# Nanobody substitutions against HypA from Chlorobiales

The nanobody covered a surface made of a helix near the target's N-terminus, a short strand and several loops, one rich in phenylalanine. The target was the hydrogenase maturation factor HypA from Chlorobiales. All structures and binding effects here were computed, and however plausible, none was measured.

Target sequence: MSIAMSIVEIVTAKANEEHAEKINMIEIEIGSLAGVQREALEFCMESACKGTLADSAAVTIHELAALARCEECGYEFQPDFFFSRCSECGGFRVKIVQGKELKIRSINID

Starting nanobody: QVQLVESGGGLVQTGDSLRLSCAASGRTFFITAMGWFRQAPGKERELVAAIRWSDGRTYYADFAKGRFTISRDNAKNMLYLRMSSLKPEDTAVYYCAADAFDLGKIDEDAADYWGQGTQVTVSS

The two are predicted to dock like this:
């Protein structure tokens, strides 16, 4: 719920800056390592949007696969955890290249 | 933002046990993962153990398996590391780390936060 409320505050502020009367669609990107389940966020967004400019907005959530790169050997892999070990060399110097996102991709307004 | 405060370090003897604690505090944050790292003199900081906050899944460095246990208290935003069968080679500064979203800046990637560290010294 807190994440959904924060998203609605941000999109409402942006819509108000553009003098919009209604938000029709909210497009969200989440990384697989963000710890946010798509279905749970979808449900929370319905509740959070009520009584706002986004009251009937269609919410679309895109999940981004996690990608990590080992800084020891350069191998790229899909991690299942933030602090993963490299699957090729076993090293722990791993950079998460993507998968930690929680972003508003776009909105459609009137 | 998140502030992390470690405690529980000290001087112990080989074979002893020790429990480290880390308190996470701050306004409006969402923790995704927490972990313990350590840095011995002249060495690079290395992962000891970590825990995914959503479901409690744990991860351990090879040297920690069987001797160290990471755990958490979700309600109190506390992270723990129980260290048993300590060896002189475990001597290091132990750091608490968290990966978290700042809910006031939700449109940004999760960021890493670090404590100041607590010294653990294991004598022969």
């Amino acid at each position: 719920m807190s994440i959904a409320m924060s998203i609605v505050e941000i999109v409402t502020a942006k819509a108000n800056e553009e003098h919009a009367e209604k938000i029709n669609m909210i497009e969200i990107e989440i990384g697989s390592l963000a710890g946010v389940q798509r279905e749970a966020l979808e449900f929370c967004m319905e509740s959070a949007c009520k009584g706002t400019l986004a009251d009937s907005a269609a919410v679309t959530i895109h999940e981004l696969a996690a990608l990590a790169r080992c800084e020891e050997c350069g191998y790229e892999f899909q991690p299942d955890f933030f602090f993963s070990r490299c699957s090729e060399c076993g090293g722990f110097r791993v950079k998460i290249v993507q998968g930690k996102e929680l972003k508003i991709r776009s909105i459609n307004i009137d | 933002q998140v502030q992390l405060v470690e405690s529980g370090g000290g001087l112990v003897q080989t074979g002893d046990s020790l429990r480290l604690s880390c308190a996470a505090s701050g306004r409006t944050f969402f923790i995704t993962a927490m972990g313990w790292f350590r840095q011995a003199p002249g060495k690079e900081r290395e992962l000891v153990a970590a825990i995914r906050w959503s479901d409690g899944r744990t991860y351990y460095a090879d040297f920690a398996k069987g001797r160290f246990t990471i755990s958490r208290d979700n309600a109190k935003n506390m992270l723990y590391l129980r260290m048993s069968s300590l060896k002189p080679e475990d001597t290091a500064v132990y750091y608490c780390a968290a990966d978290a979203f700042d809910l006031g800046k939700i449109d940004e990637d999760a960021a890493d936060y670090w404590g100041q560290g607590t010294q653990v010294t294991v004598s022969s």

Residues are numbered sequentially along each chain, without an antibody numbering scheme. At the start, the binder's CDR3 lay against the target's helix and the stretch from Lys100 to Ile104, while CDR1, CDR2 and the framework surrounded target Phe81, Phe82 and Phe83. Each design was made from, and compared with, the best so far, called the working design.

## F30K and L103F

Binder Phe30 in CDR1 packed against target Ile3, while Leu103 in CDR3 grazed the same helix. Replacing both was predicted to diminish binding, and the starting design was kept. No reliable pose emerged. A charged lysine probably suited the nonpolar Ile3 poorly, though the bulkier Phe103 may have contributed.

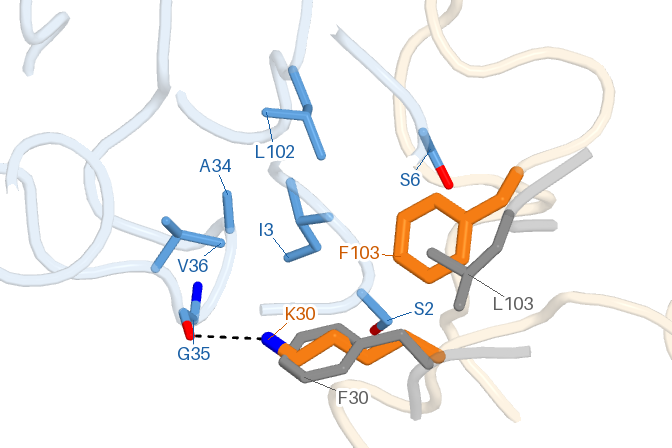
F30K and L103F near target Ile3, Ser6 and Val36, with old side chains gray, new ones orange and target residues blue. Throughout, dashed lines are the polar contacts of just the one model drawn; the text counts only contacts that most of the models share.

## F101Y and I106L

In CDR3, Phe101 rested on target Ala34, Lys100, Glu101 and Leu102, and Ile106 on target Ser6, Ile10 and Leu102. These substitutions were predicted to boost binding and entered the working design. Both positions kept their contacts. Tyr101 added a hydrogen bond to the target's Lys100 backbone, while Leu106 reached target Ile7 and formed a backbone hydrogen bond with Ile104. Either the added bonds or the closer helix packing could explain the gain.

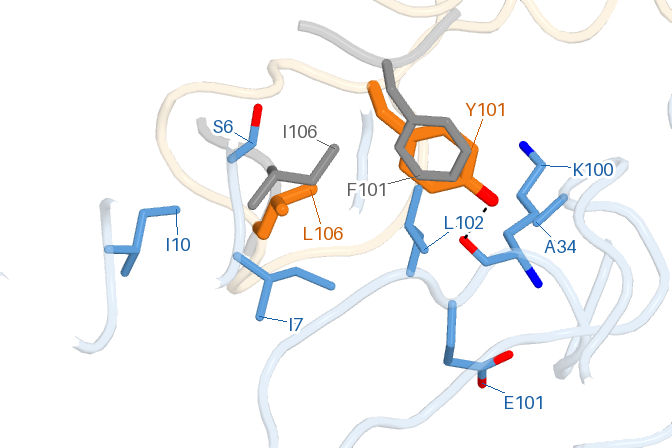
F101Y and I106L with target Ile7, Ile10, Lys100 and Leu102.

## Y101F and L103I

Binder Tyr101 bonded to the target's Lys100 backbone, and Leu103 brushed the helix. The pair was predicted to diminish binding and was dropped. Phe101 kept the packing but lost the hydrogen bond, and Ile103 remained peripheral, suggesting that the tyrosine hydroxyl mattered.

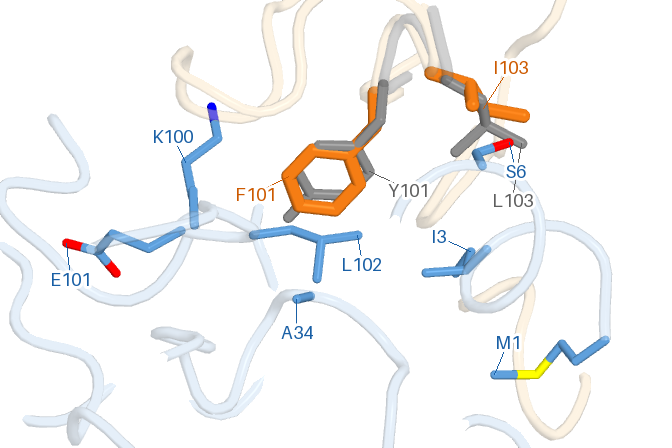
Y101F and L103I with target Ile3, Ser6, Ala34 and Lys100.

## R52L, L103M and D109N

Arg52 in CDR2 lay on target Phe81, and Leu103 skimmed the helix. Asp109 in CDR3 packed on target Lys100 and formed a salt bridge with Lys103, close to the like-charged Glu101. Changing all three was predicted to diminish binding, so none was retained. Leu52 still met Phe81 and Met103 settled on target Ile3 and Ser6, but neutral Asn109 lost the salt bridge. That loss may have outweighed the relief from repulsion.

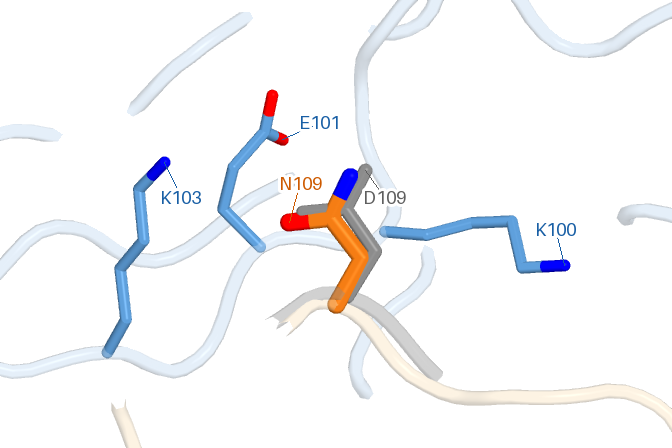
D109N beside target Lys100, Glu101 and Lys103.

## R57S, D99A and Y101L

Arg57 in CDR2 hardly reached target Asp80. Asp99 in CDR3 touched target Phe82 and paired with Lys100, whose backbone bonded to binder Tyr101. These substitutions were predicted to diminish binding sharply and were discarded. The complex could not be placed confidently. Leucine lacks tyrosine's ring and hydroxyl, and alanine offers little packing, so either could have been responsible.

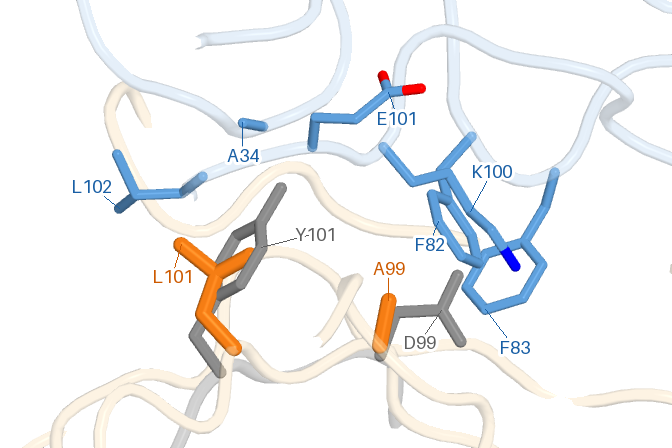
D99A and Y101L with target Ala34, Phe82 and Lys100.

## R57E and D109A

Binder Arg57 sat at the interface edge, while Asp109 held its salt bridge to target Lys103. The prediction was diminished binding, and the working design stood. Glu57 only brushed target Phe81, and Ala109 barely reached Lys100. As with Asn109, the missing salt bridge was a plausible cause.

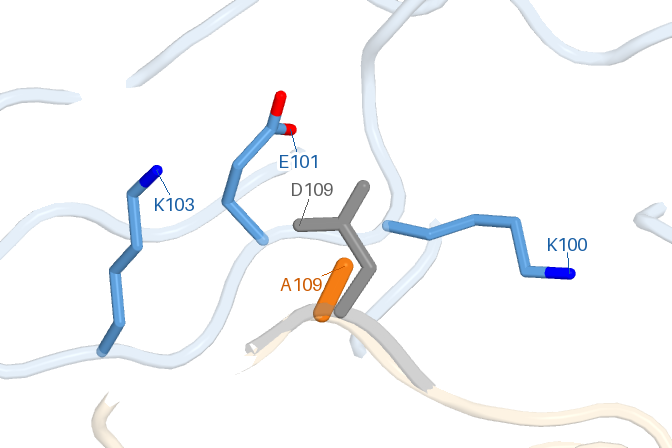
D109A beside target Lys100, Glu101 and Lys103.

## D99A, L106I and A110S

Within CDR3, Asp99 contacted target Phe82 and Lys100, Leu106 packed on the helix, and Ala110 bonded backbone to backbone with target Lys100. This design was predicted to diminish binding greatly and was set aside. It gave no dependable pose. Ile106 had been accommodated in the starting design, which cast more suspicion on Ala99 or Ser110.

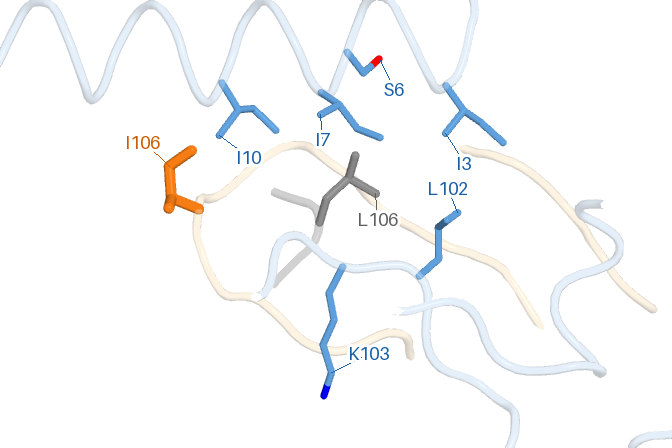
L106I, overlaid on the working design's pose, with target Ile7, Ile10 and Leu102.

## A50Y and Y101R

Ala50 in CDR2 touched target Phe83, and Tyr101 lay against target Ala34 and Lys100 to Leu102. Substituting both was predicted to diminish binding severely, and neither was kept. With no confident pose, the cause remained uncertain. Tyr50 may have crowded Phe83, or Arg101 may have brought an unwelcome positive charge near Lys100.

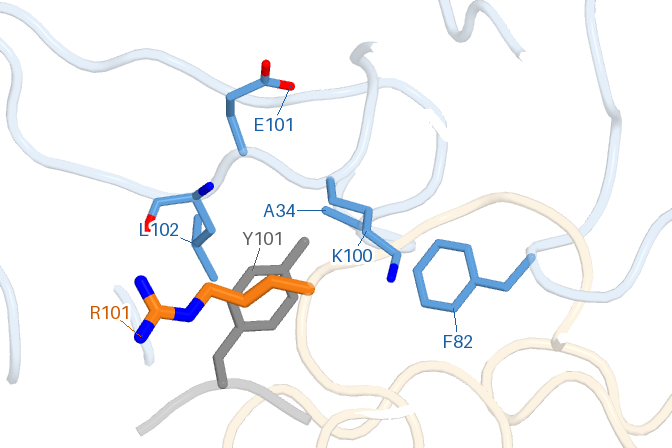
Y101R, overlaid on the working design's pose, with target Ala34, Lys100 and Leu102.

## F30I, D55S and Y101F

Binder Phe30 covered target Ile3 and Val36, Asp55 in CDR2 had no lasting contact, and Tyr101 bonded to target Lys100. The trio was predicted to diminish binding steeply and was rejected. No credible pose was found. Phe101 had allowed one before, so losing the ring at position 30 probably added to the cost.

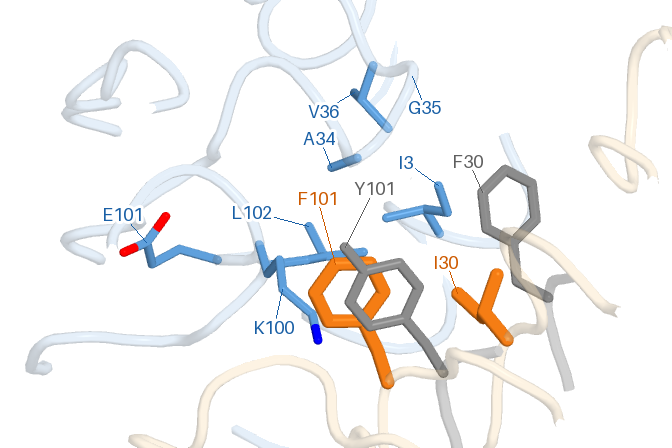
F30I and Y101F with target Ile3, Val36 and Lys100.

## F30L and R57E

Binder Phe30 again began on target Ile3 and Val36, with Arg57 just touching Asp80. Binding was predicted to diminish greatly, leaving the working design unchanged. The pose became uncertain. Since an earlier design with Glu57 had kept its pose, Leu30 was the likelier cause, hinting that a hydrophobic side chain alone was insufficient there.

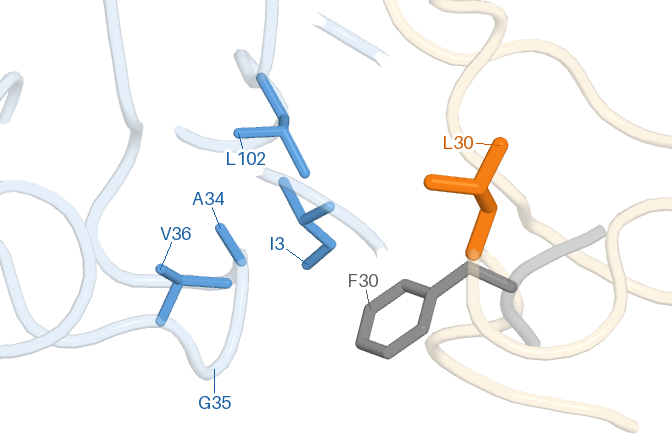
F30L near target Ile3, Gly35 and Val36.

## R57N, L106W and D112Q

Binder Arg57 grazed target Asp80, Leu106 fitted against Ser6, Ile7, Ile10 and Leu102, and Asp112 in CDR3 paired with target Lys100. These substitutions were predicted to diminish binding and were not adopted. Trp106 kept its backbone bond but packed on target Ile10, Lys14 and Ile104, perhaps being too large for leucine's niche. Asn57 stayed marginal, Gln112 lost the salt bridge, and binder Asp109 stopped packing on Lys100.

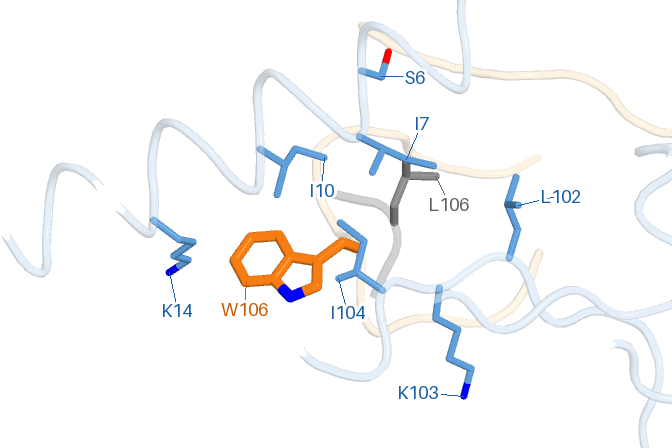
L106W with target Ile7, Ile10, Lys14 and Ile104.

## Y101L, E108Q and A110V

Binder Tyr101 and Ala110 both hydrogen-bonded to the target's Lys100 backbone, while Glu108 lightly touched target Leu102 and Lys103. The design was predicted to diminish binding heavily and went no further. Like the earlier Leu101 design, it lacked a reliable pose. Losing the tyrosine probably hurt, and branched Val110 may have hindered the backbone pairing.

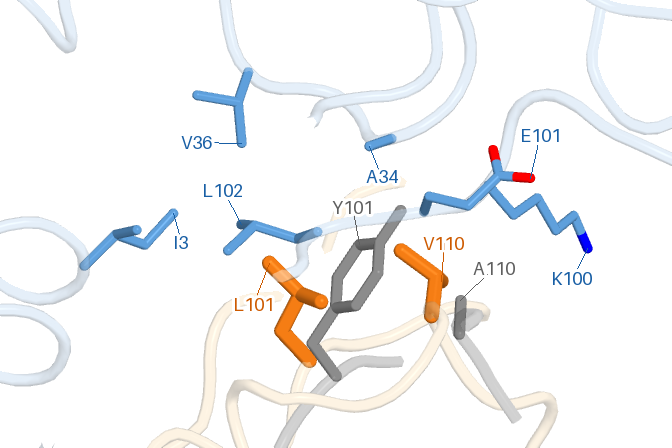
Y101L and A110V with target Ala34, Lys100 and Leu102.

## A33M, D99P and D112E

Ala33 in CDR1 scarcely reached target Phe82 and Phe83. Binder Asp99 touched Phe82 and, like Asp112, formed a salt bridge with target Lys100. Together the substitutions were predicted to boost binding, and all joined the working design.

Met33 packed on target Phe81, Phe82 and Phe83, and Pro99 on the last two, while Glu112 only brushed Phe83. Binder Thr32 gained hydrogen bonds to the target backbone at Leu33 and Ala34. Both salt bridges disappeared, so covering the aromatic patch was apparently worth more than those charge pairs.

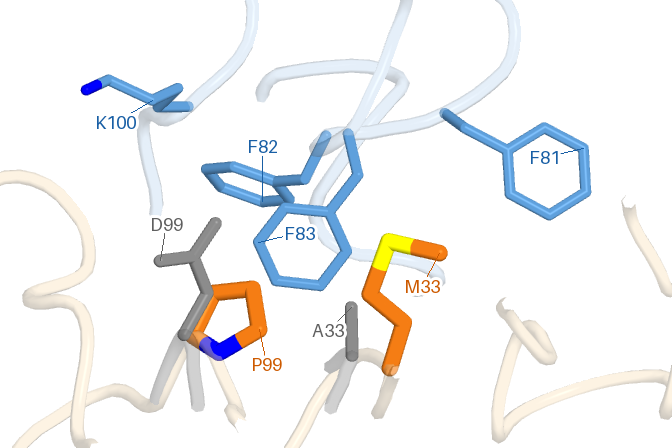
A33M and D99P with target Phe81, Phe82, Phe83 and Lys100.

## F30Y, T32V and G104A

Binder Phe30 lay on target Ile3 and Val36, Thr32 bonded to the target's Leu33 and Ala34, and Gly104 in CDR3 grazed the helix at Ile10. Predicted binding was essentially unchanged, and the working design remained. Tyr30 kept the packing, reached target Leu102 and bonded to the backbone of Ala34 and Gly35. Val32 lost threonine's bonds and touched target Phe82, while Ala104 stayed peripheral. Gains and losses may have cancelled.

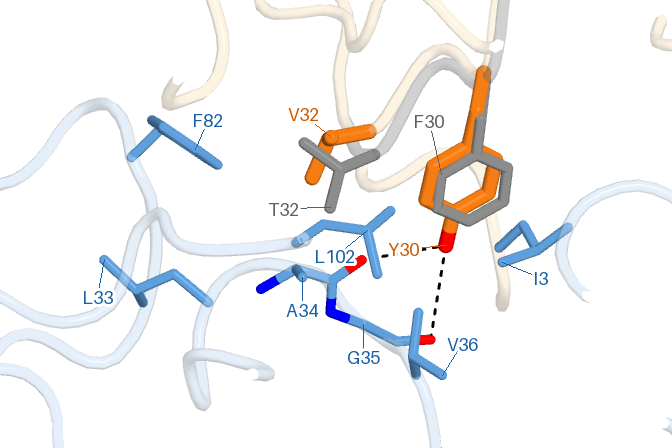
F30Y and T32V with target Leu33, Ala34, Gly35 and Val36.

## P99Q and Y101F

Binder Pro99 packed on target Phe82 and Phe83, and Tyr101 bonded to target Lys100. Exchanging both was predicted to diminish binding sharply, so proline and tyrosine stayed. Gln99 bonded to the target's Leu33 backbone but left Phe83, and Phe101 lost the Lys100 bond. Framework Leu47 also shifted from target Phe83 and Phe92 to Phe81. Poorer coverage of Phe83 probably compounded the missing hydroxyl.

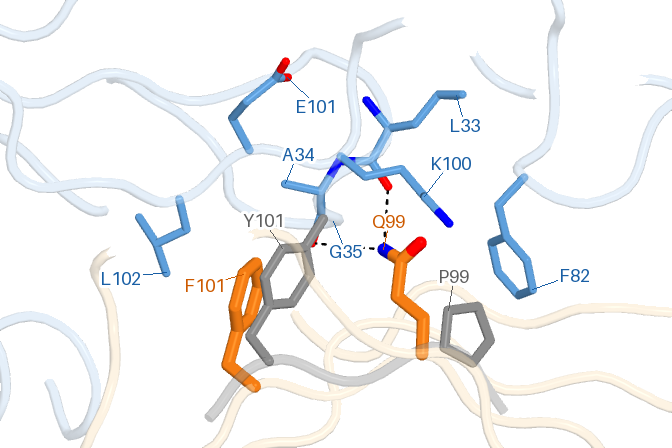
P99Q and Y101F with target Leu33, Phe82 and Lys100.

## T32V, R52E and K105E

Binder Thr32 bonded to the target backbone at Leu33 and Ala34, Arg52 bonded to the backbone of target Asp80, and Lys105 in CDR3 skimmed target Ile10. The combination was predicted to boost binding and became the working design. Val32 packed on Ala34, Glu52 barely met target Phe81, and Glu105 made no steady contact. These contacts did not explain the gain, although new packing of binder Leu47 on Phe81 and Ala50 on Phe83 may have helped.

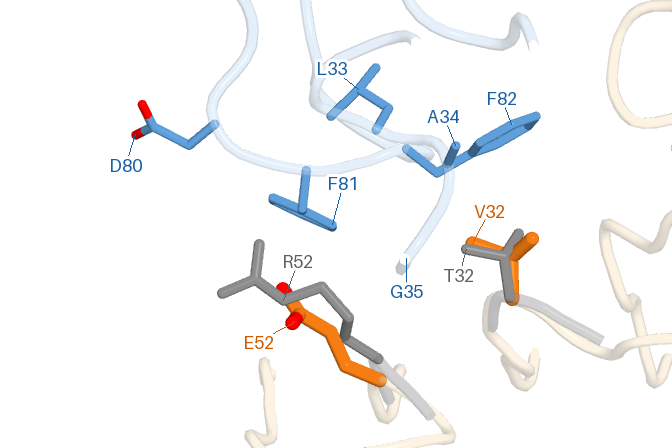
T32V and R52E with target Leu33, Ala34, Asp80 and Phe81.

## The final design and what the target favored

The best design overall carried T32V, A33M, R52E, D99P, F101Y, K105E, I106L and D112E. It was predicted to bind far better than the start, with moderate confidence in the modelled interface.

Final nanobody: QVQLVESGGGLVQTGDSLRLSCAASGRTFFIVMMGWFRQAPGKERELVAAIEWSDGRTYYADFAKGRFTISRDNAKNMLYLRMSSLKPEDTAVYYCAAPAYDLGELDEDAAEYWGQGTQVTVSS

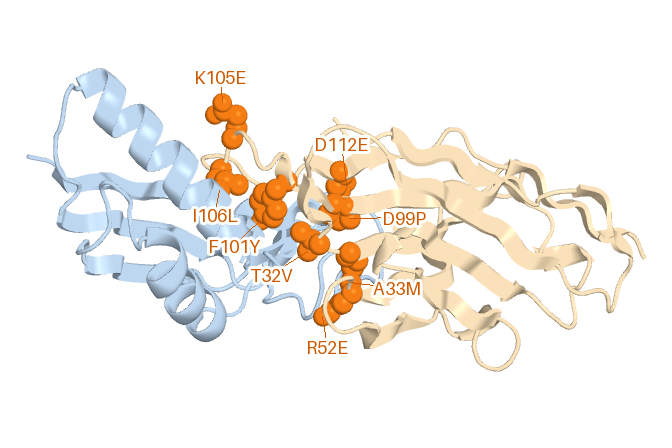
The whole final complex, with the target pale blue, the binder pale orange and the substituted side chains as orange spheres.

The predictions favored nonpolar coverage of target Phe81 to Phe83, supplied by binder Met33 and Pro99 alongside Phe37, Leu47, Ala50 and Tyr59. They favored an aromatic ring at binder position 30 against target Ile3 and Val36, tyrosine at 101 to bond with the Lys100 backbone, and leucine at 106 against the helix. Backbone hydrogen bonds from binder positions 106, 107 and 110 secured CDR3 along the target's Lys100 to Ile104. Asp109 was preferred to neutral replacements, although its salt bridge was absent from the final model.

The predictions argued against a nonaromatic residue at binder position 30, replacing Tyr101, alanine or glutamine at 99, tryptophan at 106, and enlarging Ala50 or Ala110. Because substitutions were always made together, these preferences were inferred from combinations, with the most repeated support at positions 30 and 101.